# Designing a minibinder against Rpo4

The target is Rpo4, a subunit of DNA-directed RNA polymerase from the TACK group of archaea, and the starting design is a 69-residue minibinder. Every structure and effect described here is computed, and none has been confirmed by experiment.

Target sequence: MSEEVGRKILGKEPISIPELKEILDSLDIPDEELPPITIKVKEYINKFSKITPEKAKSLKRKLMELDGVDEEKAVQIINILPRSTEEIKEIFYEKVILGDLPDKILNILKEEKVI

Starting design: GRYALFFYRNALEVEAPDGRVFEFELDPERGFVPVPDSLSAEDDQALAEAIAENGVLPADPSRPARLLQ

Predicted structure:
Amino acid sequence: MSEEVGRKILGKEPISIPELKEILDSLDIPDEELPPITIKVKEYINKFSKITPEKAKSLKRKLMELDGVDEEKAVQIINILPRSTEEIKEIFYEKVILGDLPDKILNILKEEKVI
Amino acid sequence: GRYALFFYRNALEVEAPDGRVFEFELDPERGFVPVPDSLSAEDDQALAEAIAENGVLPADPSRPARLLQ
């Protein structure tokens, strides 16, 4: 029962908002025909998609070069675009010691001009 | 309360403040379709309005991430 739903969820790949916008924009469905939840999600991602999908993919790879940044964390960073090391530390809430990782992440975001 | 949005390549999860999880698959012809397909039109509208007003991106599933404003 829940295992069937859990298998679908467990197989899911996290996606950045700019990449999801690319997918939703590629659907050939008029907005007038979309369910309310889909319309509101489209509005949400359009509001918060700040960079191109190509930039998001590139940034994900660059962030994942850092020790301690897996794909889930990279996607969270891209979706949030944190502007301070305090915000970055919130993304890494489960880790006791981060060292200079928040500074390195913030520097990448600034160098890439996404913040 | 805050509604946490989890985006996946072919799916969406919405976690309500009370811990209920609403799951959707992305259908190329219909958009986000509930799984199981049991969400009434009234509940779909109510959930849509709730995420428009209170949707957040979680960094921590047990603690809300930064609110998107």

The binder is modelled against a largely hydrophobic, helical surface. Its first strand sets Phe7 among target Ile17, Leu20, Tyr44 and Ile45, with Leu5 also meeting that tyrosine. Binder Phe7 and Arg9 form backbone hydrogen bonds with target Ile15 and Glu13, respectively, while binder Tyr8 lies along target Lys12 and Glu13. Binder Phe24, Leu26 and Phe32 together cover target Leu24, Ile37, Thr38 and Val41, and the binder's helix rests against target Pro36, Ile37 and Lys40.

Each candidate is compared with the parent sequence, meaning the best design so far. Mutations always refer to the binder.

1. Phe24Arg/Pro28Ile/Gln69Val is strongly disfavored by the calculation. The candidate cannot be placed reliably, so its contacts are unknown. In the parent sequence, Phe24 on the third strand covers target Ile37, while the other two residues, both in loops, only graze the target. Putting a charge against that isoleucine is a plausible cost, though the three mutations cannot be separated.

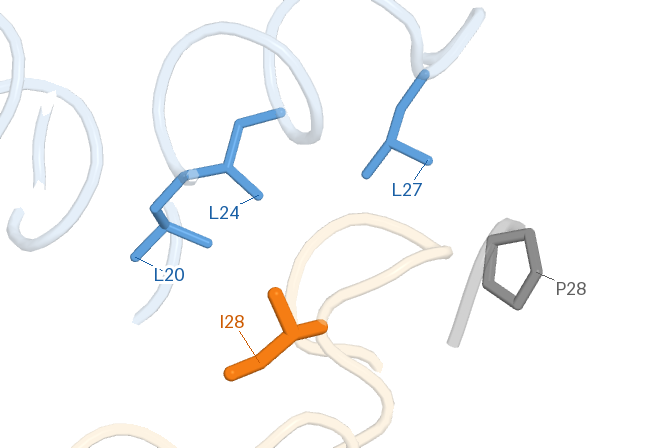
Pro28Ile overlaid on the earlier pose near target Leu20, Leu24 and Leu27, with the old side chain gray, the new one orange and target residues blue. In every panel, a dashed line is a polar contact in that particular model; the text follows the consensus of the predictions, so the two can differ.

2. Glu23Leu/Ala59Ile leaves predicted affinity about the same. Strand position 23 stays clear of the target either way. In the long loop near the binder's C-terminus, Ile59 reaches target Gln76, Ile80 and Ile91, where alanine had no lasting contact. The extra contact brings no evident benefit, and the starting design remains the parent sequence.

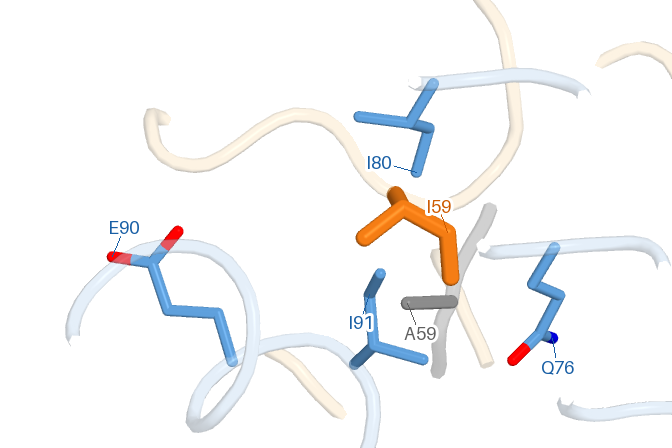
Ala59Ile with target Gln76, Ile80, Glu90 and Ile91.

3. The calculation favors Phe32Tyr/Asp60Pro, which becomes the parent sequence. On the fourth strand, Tyr32 preserves the phenylalanine's contacts with target Leu24, Thr38 and Val41, including the backbone hydrogen bond to Thr38. Pro60 brushes target Gln76, where aspartate had no stable partner, and the binder shifts. Proline may stiffen the loop, but these small contact changes do not explain the gain.

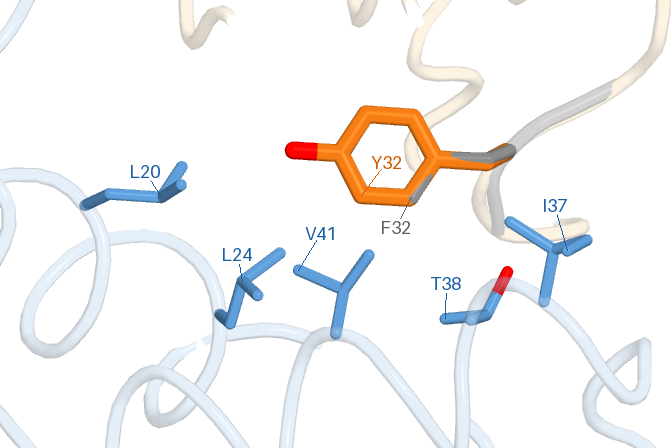
Phe32Tyr among target Leu20, Leu24, Ile37, Thr38 and Val41.

4. With Ala11Arg/Asp44Glu/Ser62Ile, predicted affinity is higher, and all three mutations are carried forward. In the helix, the longer Glu44 lies against target Pro36 and Ile37, whereas the aspartate touched Ile37 and hydrogen-bonded to its backbone. Loop residue 62 trades target Tyr93 for Pro14 and Val75 while keeping its backbone bond to Gln76. Position 11 stays out of contact, and binder Phe7 loses its backbone bond to target Ile15. Added nonpolar contact may contribute, but no mutation can be credited alone.

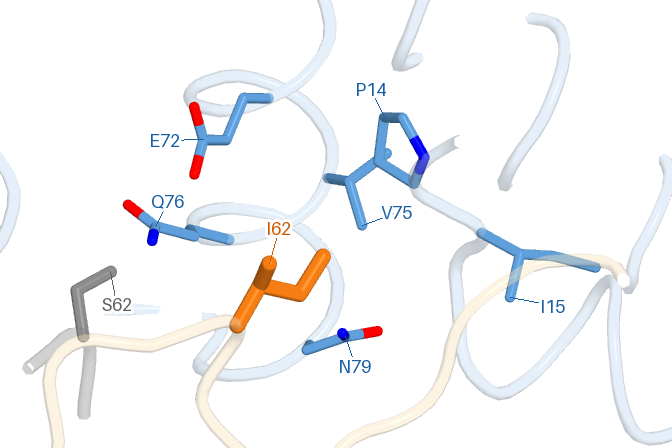
Ser62Ile near target Pro14, Val75 and Gln76, with the old binder overlaid on the new pose.

5. Pro60Ser/Ile62Ser makes little difference to predicted affinity, and the parent sequence stays. Position 60 moves from target Ile17 to Tyr93. Position 62 gives up target Pro14, Val75 and the bond to Gln76, and now only skims Tyr93. Other contacts rearrange, with binder Leu57 taking over at target Ile17. Neither Pro60 nor Ile62 appears essential, perhaps because this loop can settle in several ways.

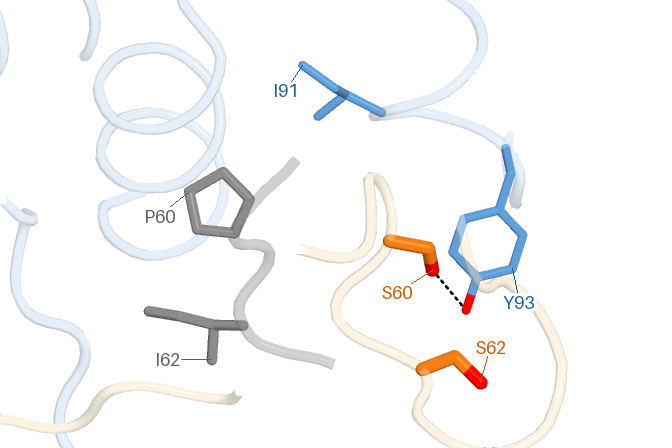
Pro60Ser/Ile62Ser near target Ile91 and Tyr93, with the old binder overlaid on the new pose.

6. Predicted affinity is lower for Glu13Asp/Arg30Ala/Tyr32Trp, so it is dropped. Binder Asp13 keeps the salt bridge to target Lys12, and position 30 remains peripheral. Trp32 adds target Leu20 and Ile45 to the tyrosine's contacts. However, binder Leu26 loses target Leu24, and binder Glu44 loses target Pro36 and Ile37. The larger ring may win its contacts at its neighbors' expense.

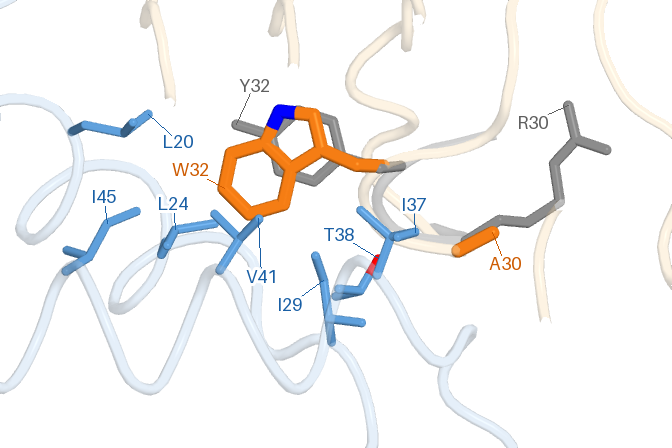
Arg30Ala/Tyr32Trp with target Leu20, Leu24, Ile29, Thr38, Val41 and Ile45.

7. The calculation is essentially indifferent to Tyr8Phe/Asn10Thr/Glu13Gln, which is not kept. Phe8 lies along target Lys12 and Glu13 just as tyrosine did, and Thr10 gains only a faint contact with target Gly11. On the second strand, neutral Gln13 gives up the salt bridge to target Lys12. Both that charge pair and the Tyr8 hydroxyl seem dispensable.

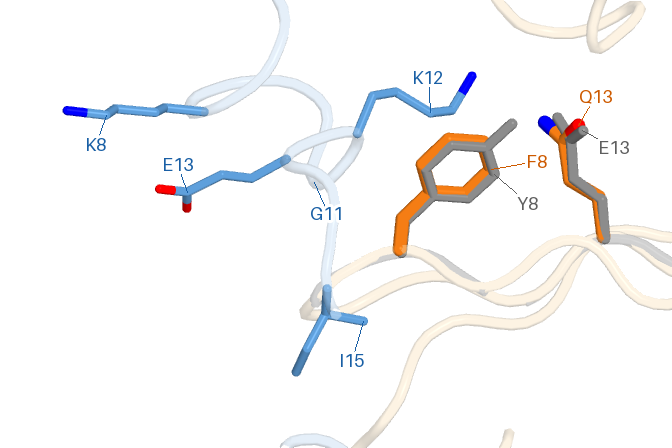
Tyr8Phe/Glu13Gln beside target Gly11, Lys12 and Glu13.

8. Phe24Leu/Leu26Gly/Pro28Val gives much lower predicted affinity and is discarded. Shrinking the two third-strand side chains removes their respective contacts with target Ile37 and Leu24. The binder shifts, and its helix loses contacts with target Pro36. Val28 reaches target Leu20 and Ile23, and binder Phe7 regains its backbone bond, but these apparently cannot replace the lost hydrophobic cover.

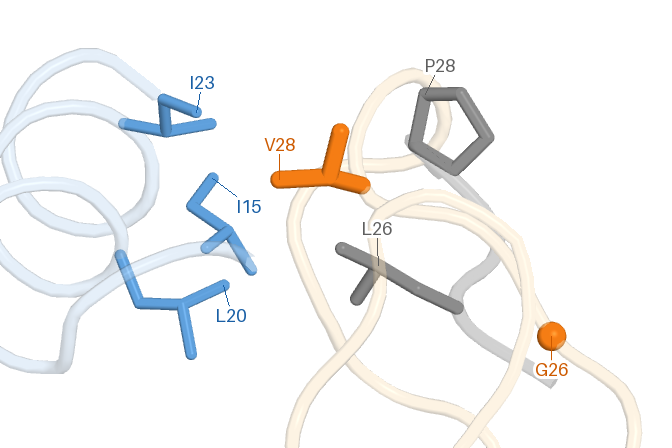
Leu26Gly/Pro28Val near target Ile15, Leu20 and Ile23, with the old binder overlaid on the new pose.

9. The calculation strongly disfavors Phe7Asn/Val56Leu, and the parent sequence stands. No dependable binding arrangement emerges. Phe7 had filled the space among target Ile17, Leu20, Val41, Tyr44 and Ile45, while loop residue Val56 touched target Tyr44. A small, polar asparagine is a poor match for that pocket and the likelier cause, although Leu56 may contribute.

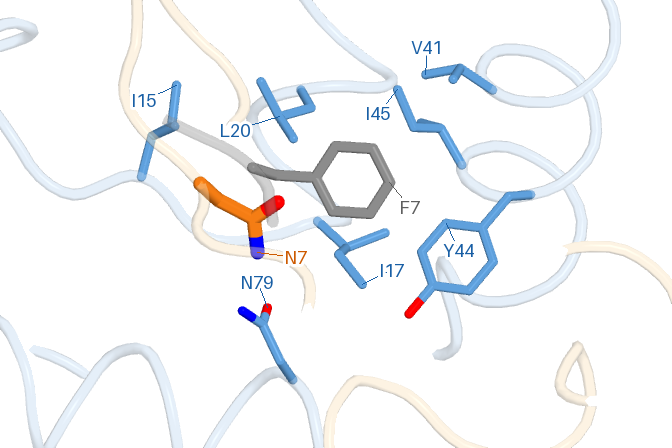
Phe7Asn with target Ile17, Leu20, Val41, Tyr44 and Ile45.

10. For Tyr8Arg/Leu47Arg, predicted affinity is far lower, and neither mutation is kept. Arg8 holds the contacts with target Lys12 and Glu13 and adds a salt bridge to target Glu72. In the helix, Arg47 abandons the leucine's contact with target Ile37. The pose changes, and binder Leu5 leaves target Tyr44. The new charge pair seems too little to offset the disturbed nonpolar contacts.

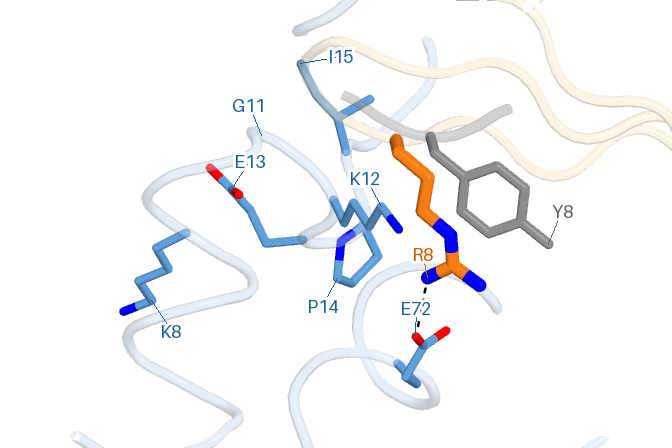
Tyr8Arg with target Lys12, Glu13 and Glu72.

11. Tyr8His/Arg11Trp/Pro58Arg is disfavored by the calculation and set aside. His8 retains the tyrosine's partners, and Trp11 newly reaches target Lys12. Arg58 loses the contact between the loop's proline and target Phe48. As the binder moves, its Leu12, Tyr32 and Glu44 each lose a nonpolar partner. Proline sits well against aromatic rings, so its removal may be part of the cost.

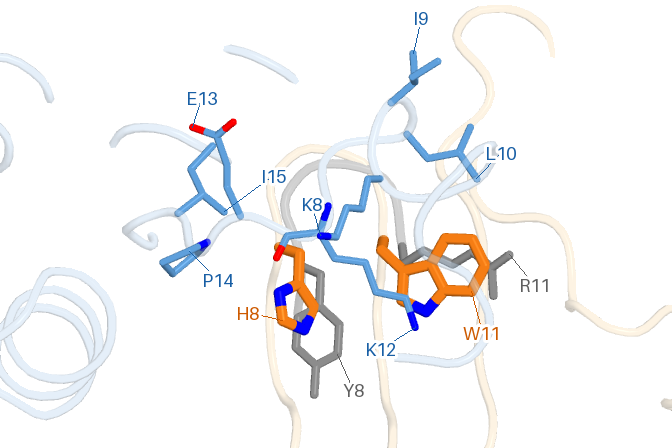
Tyr8His/Arg11Trp near target Leu10, Lys12 and Glu13.

12. Predicted affinity hardly changes with Glu25Met/Glu29Asp/Ile62Val, leaving the parent sequence in place. Strand position 25 has no lasting target contact, and loop position 29 only grazes target Ile29, before and after. Val62 touches target Gln76 but loses the backbone bond to it, along with target Pro14 and Val75. As in candidate 5, those contacts appear optional.

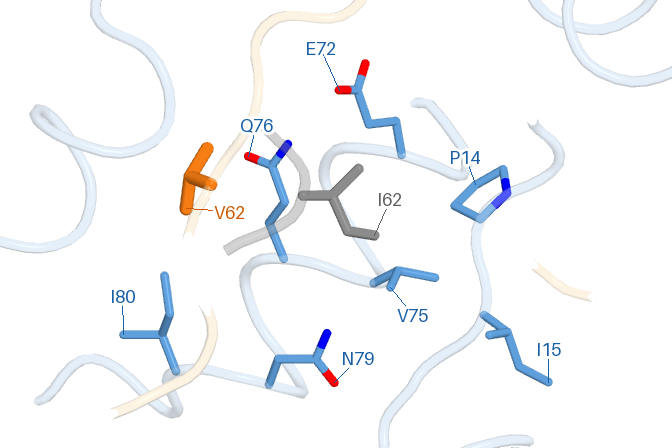
Ile62Val with target Pro14, Val75, Gln76 and Ile80.

13. Phe7Arg/Arg66Lys is heavily disfavored by the calculation and goes no further. The binder's placement is too uncertain to read contacts from. Arg66Lys is a conservative change in a loop residue with no stable target partner, so suspicion falls on position 7. Burying a charge in the hydrophobic pocket should be costly, consistent with the result for asparagine in candidate 9.

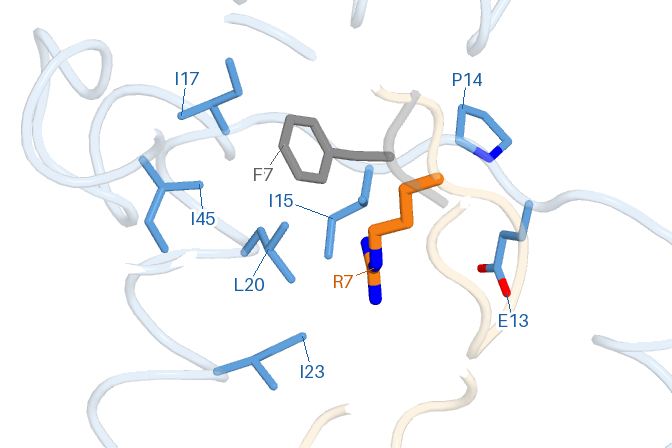
Phe7Arg overlaid on the earlier pose near target Ile15, Ile17, Leu20 and Ile45.

14. Gln45Glu/Pro58Val/Pro60Ile has lower predicted affinity and is not adopted. Helix position 45 loses target Pro36, position 58 loses target Phe48, and position 60 moves from target Ile17 to Gln76. Binder Glu44 also parts from target Pro36. Since replacing Pro60 was tolerated in candidate 5, positions 45 and 58 are the more likely sources of the decline.

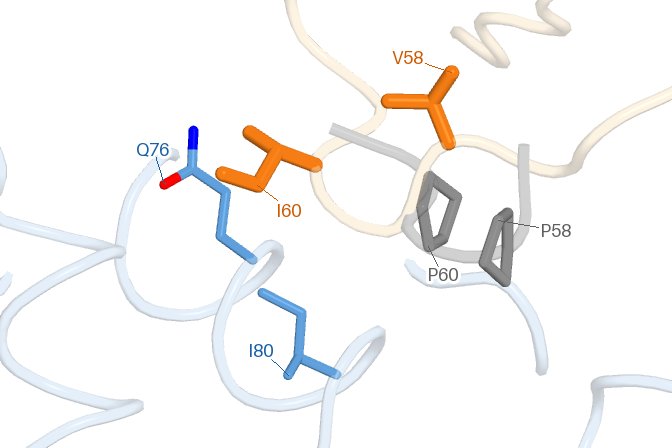
Pro58Val/Pro60Ile near target Gln76 and Ile80, with the old binder overlaid on the new pose.

15. Arg11Leu/Glu44Lys lowers predicted affinity sharply, so the parent sequence is retained. Leu11 gains a contact with target Lys12, but Lys44 leaves target Pro36 and Ile37. The binder shifts, and its Gln45 also loses target Pro36. These target residues begin a helix, where exposed backbone NH groups attract acidic side chains, which could explain why aspartate and glutamate engage here and lysine does not.

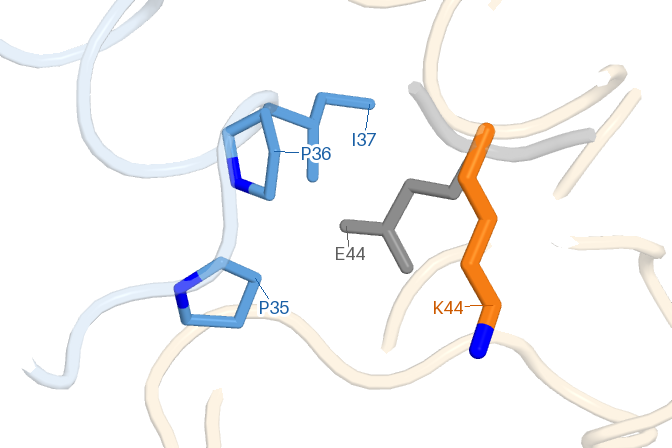
Glu44Lys beside target Pro35, Pro36 and Ile37.

16. Arg9Lys/Ala59Pro/Pro61Ala is favored by the calculation and becomes the parent sequence. Lys9 keeps the backbone bond to target Glu13. It sheds the arginine's salt bridge to that residue and contact with target Ile15, but also a close approach to the like-charged target Lys60. Where alanine only brushed target Tyr44, Pro59 nestles among target Ile17, Tyr44, Phe48 and Asn79. Position 61 stays out of contact. A better-seated loop and reduced repulsion are both plausible contributors.

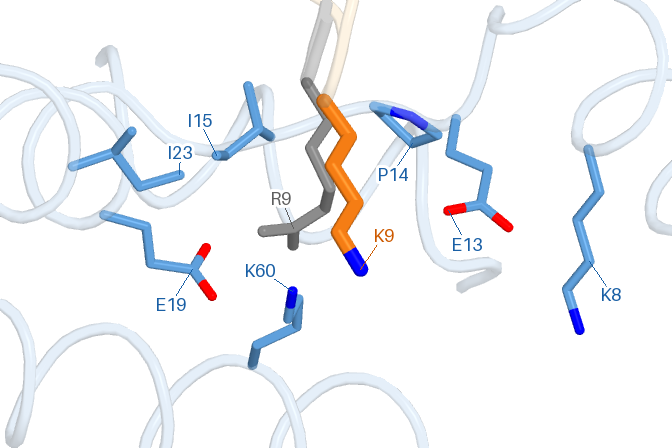
Arg9Lys with target Glu13, Ile15 and Lys60.

17. Predicted affinity falls steeply with Glu44Tyr/Ala48Trp/Arg66Asn, which is rejected. Tyr44 in the binder's helix loses the glutamate's contacts with target Pro36 and Ile37, including a hydrogen bond to the Ile37 backbone. Trp48 touches only target Pro36, as alanine did, and position 66 remains uninvolved. Binder Leu47 and Pro58 lose target Ile37 and Phe48, respectively. Added bulk and the missing acid may together unseat the helix.

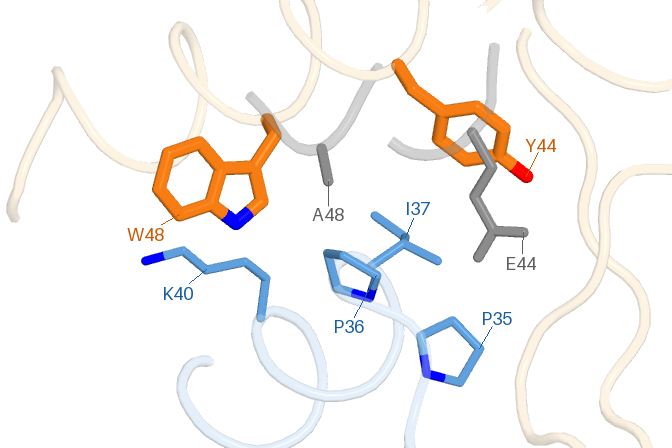
Glu44Tyr/Ala48Trp with target Pro35, Pro36, Ile37 and Lys40.

18. Tyr8Glu/Leu47Phe/Ile51Tyr is strongly disfavored by the calculation and is not kept. Glu8 loses target Lys12 and remains against the like-charged target Glu13. In the helix, Phe47 still meets target Ile37, and Tyr51 turns a glancing contact with target Lys40 into a firmer one. Yet the pose shifts, separating binder Phe7 from target Ile45 and binder Glu44 from target Pro36. Repulsion or crowding could be responsible.

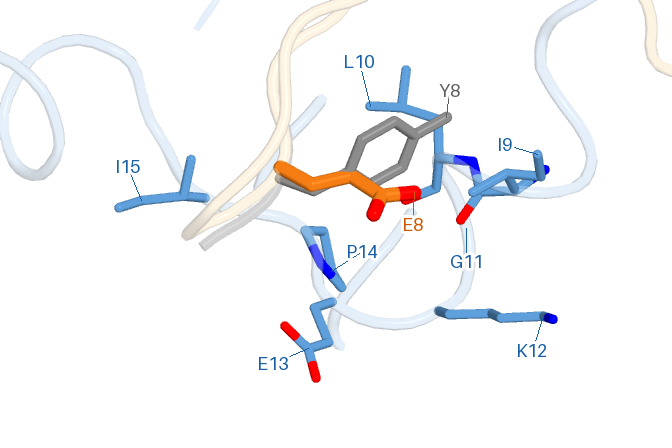
Tyr8Glu beside target Gly11, Lys12, Glu13 and Pro14.

The best design overall is candidate 16, which carries Arg9Lys/Ala11Arg/Phe32Tyr/Asp44Glu/Ala59Pro/Asp60Pro/Pro61Ala/Ser62Ile. Its interface is modelled with confidence, and its predicted affinity is far higher than that of the starting design.

Final design: GRYALFFYKNRLEVEAPDGRVFEFELDPERGYVPVPDSLSAEDEQALAEAIAENGVLPPPAIRPARLLQ

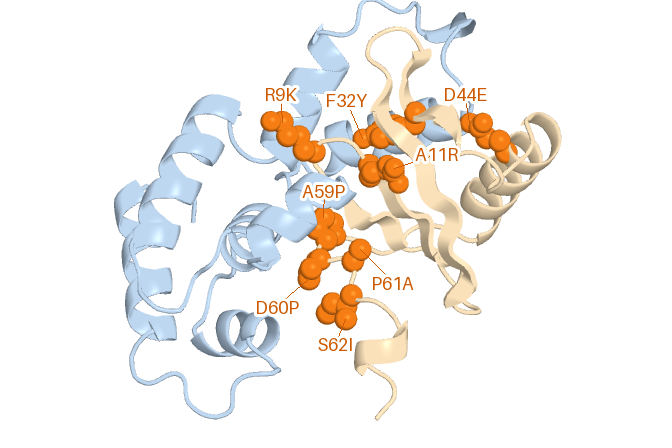
The final complex, with the target pale blue, the binder pale orange and side chains that differ from the start as orange spheres.

What does Rpo4 want from a binder? Because the mutations came in groups, the lessons for single positions are inferences. The predictions favor hydrophobic cover of the target's helices: phenylalanine at binder position 7 for the pocket around target Ile17, Leu20 and Ile45, binder Phe24 and Leu47 over target Ile37, and binder Leu26 with tyrosine or phenylalanine at 32 against target Leu24.

Around that core, they favor an acidic residue at binder position 44 facing the start of the target helix, tyrosine or phenylalanine at 8, and a retained backbone bond from position 9 to target Glu13. Binder Pro58 and Pro59 suit the aromatic patch formed by target Tyr44 and Phe48. Binder position 62 is permissive, and the salt bridge from binder Glu13 appears optional.

The predictions argue against polar or charged residues at binder positions 7, 24 and 47, shrinking the third-strand side chains, and lysine or tyrosine at 44. Larger rings at 32 or along the binder's helix also accompany lower predicted affinity, with any new contacts coming alongside the loss of established ones.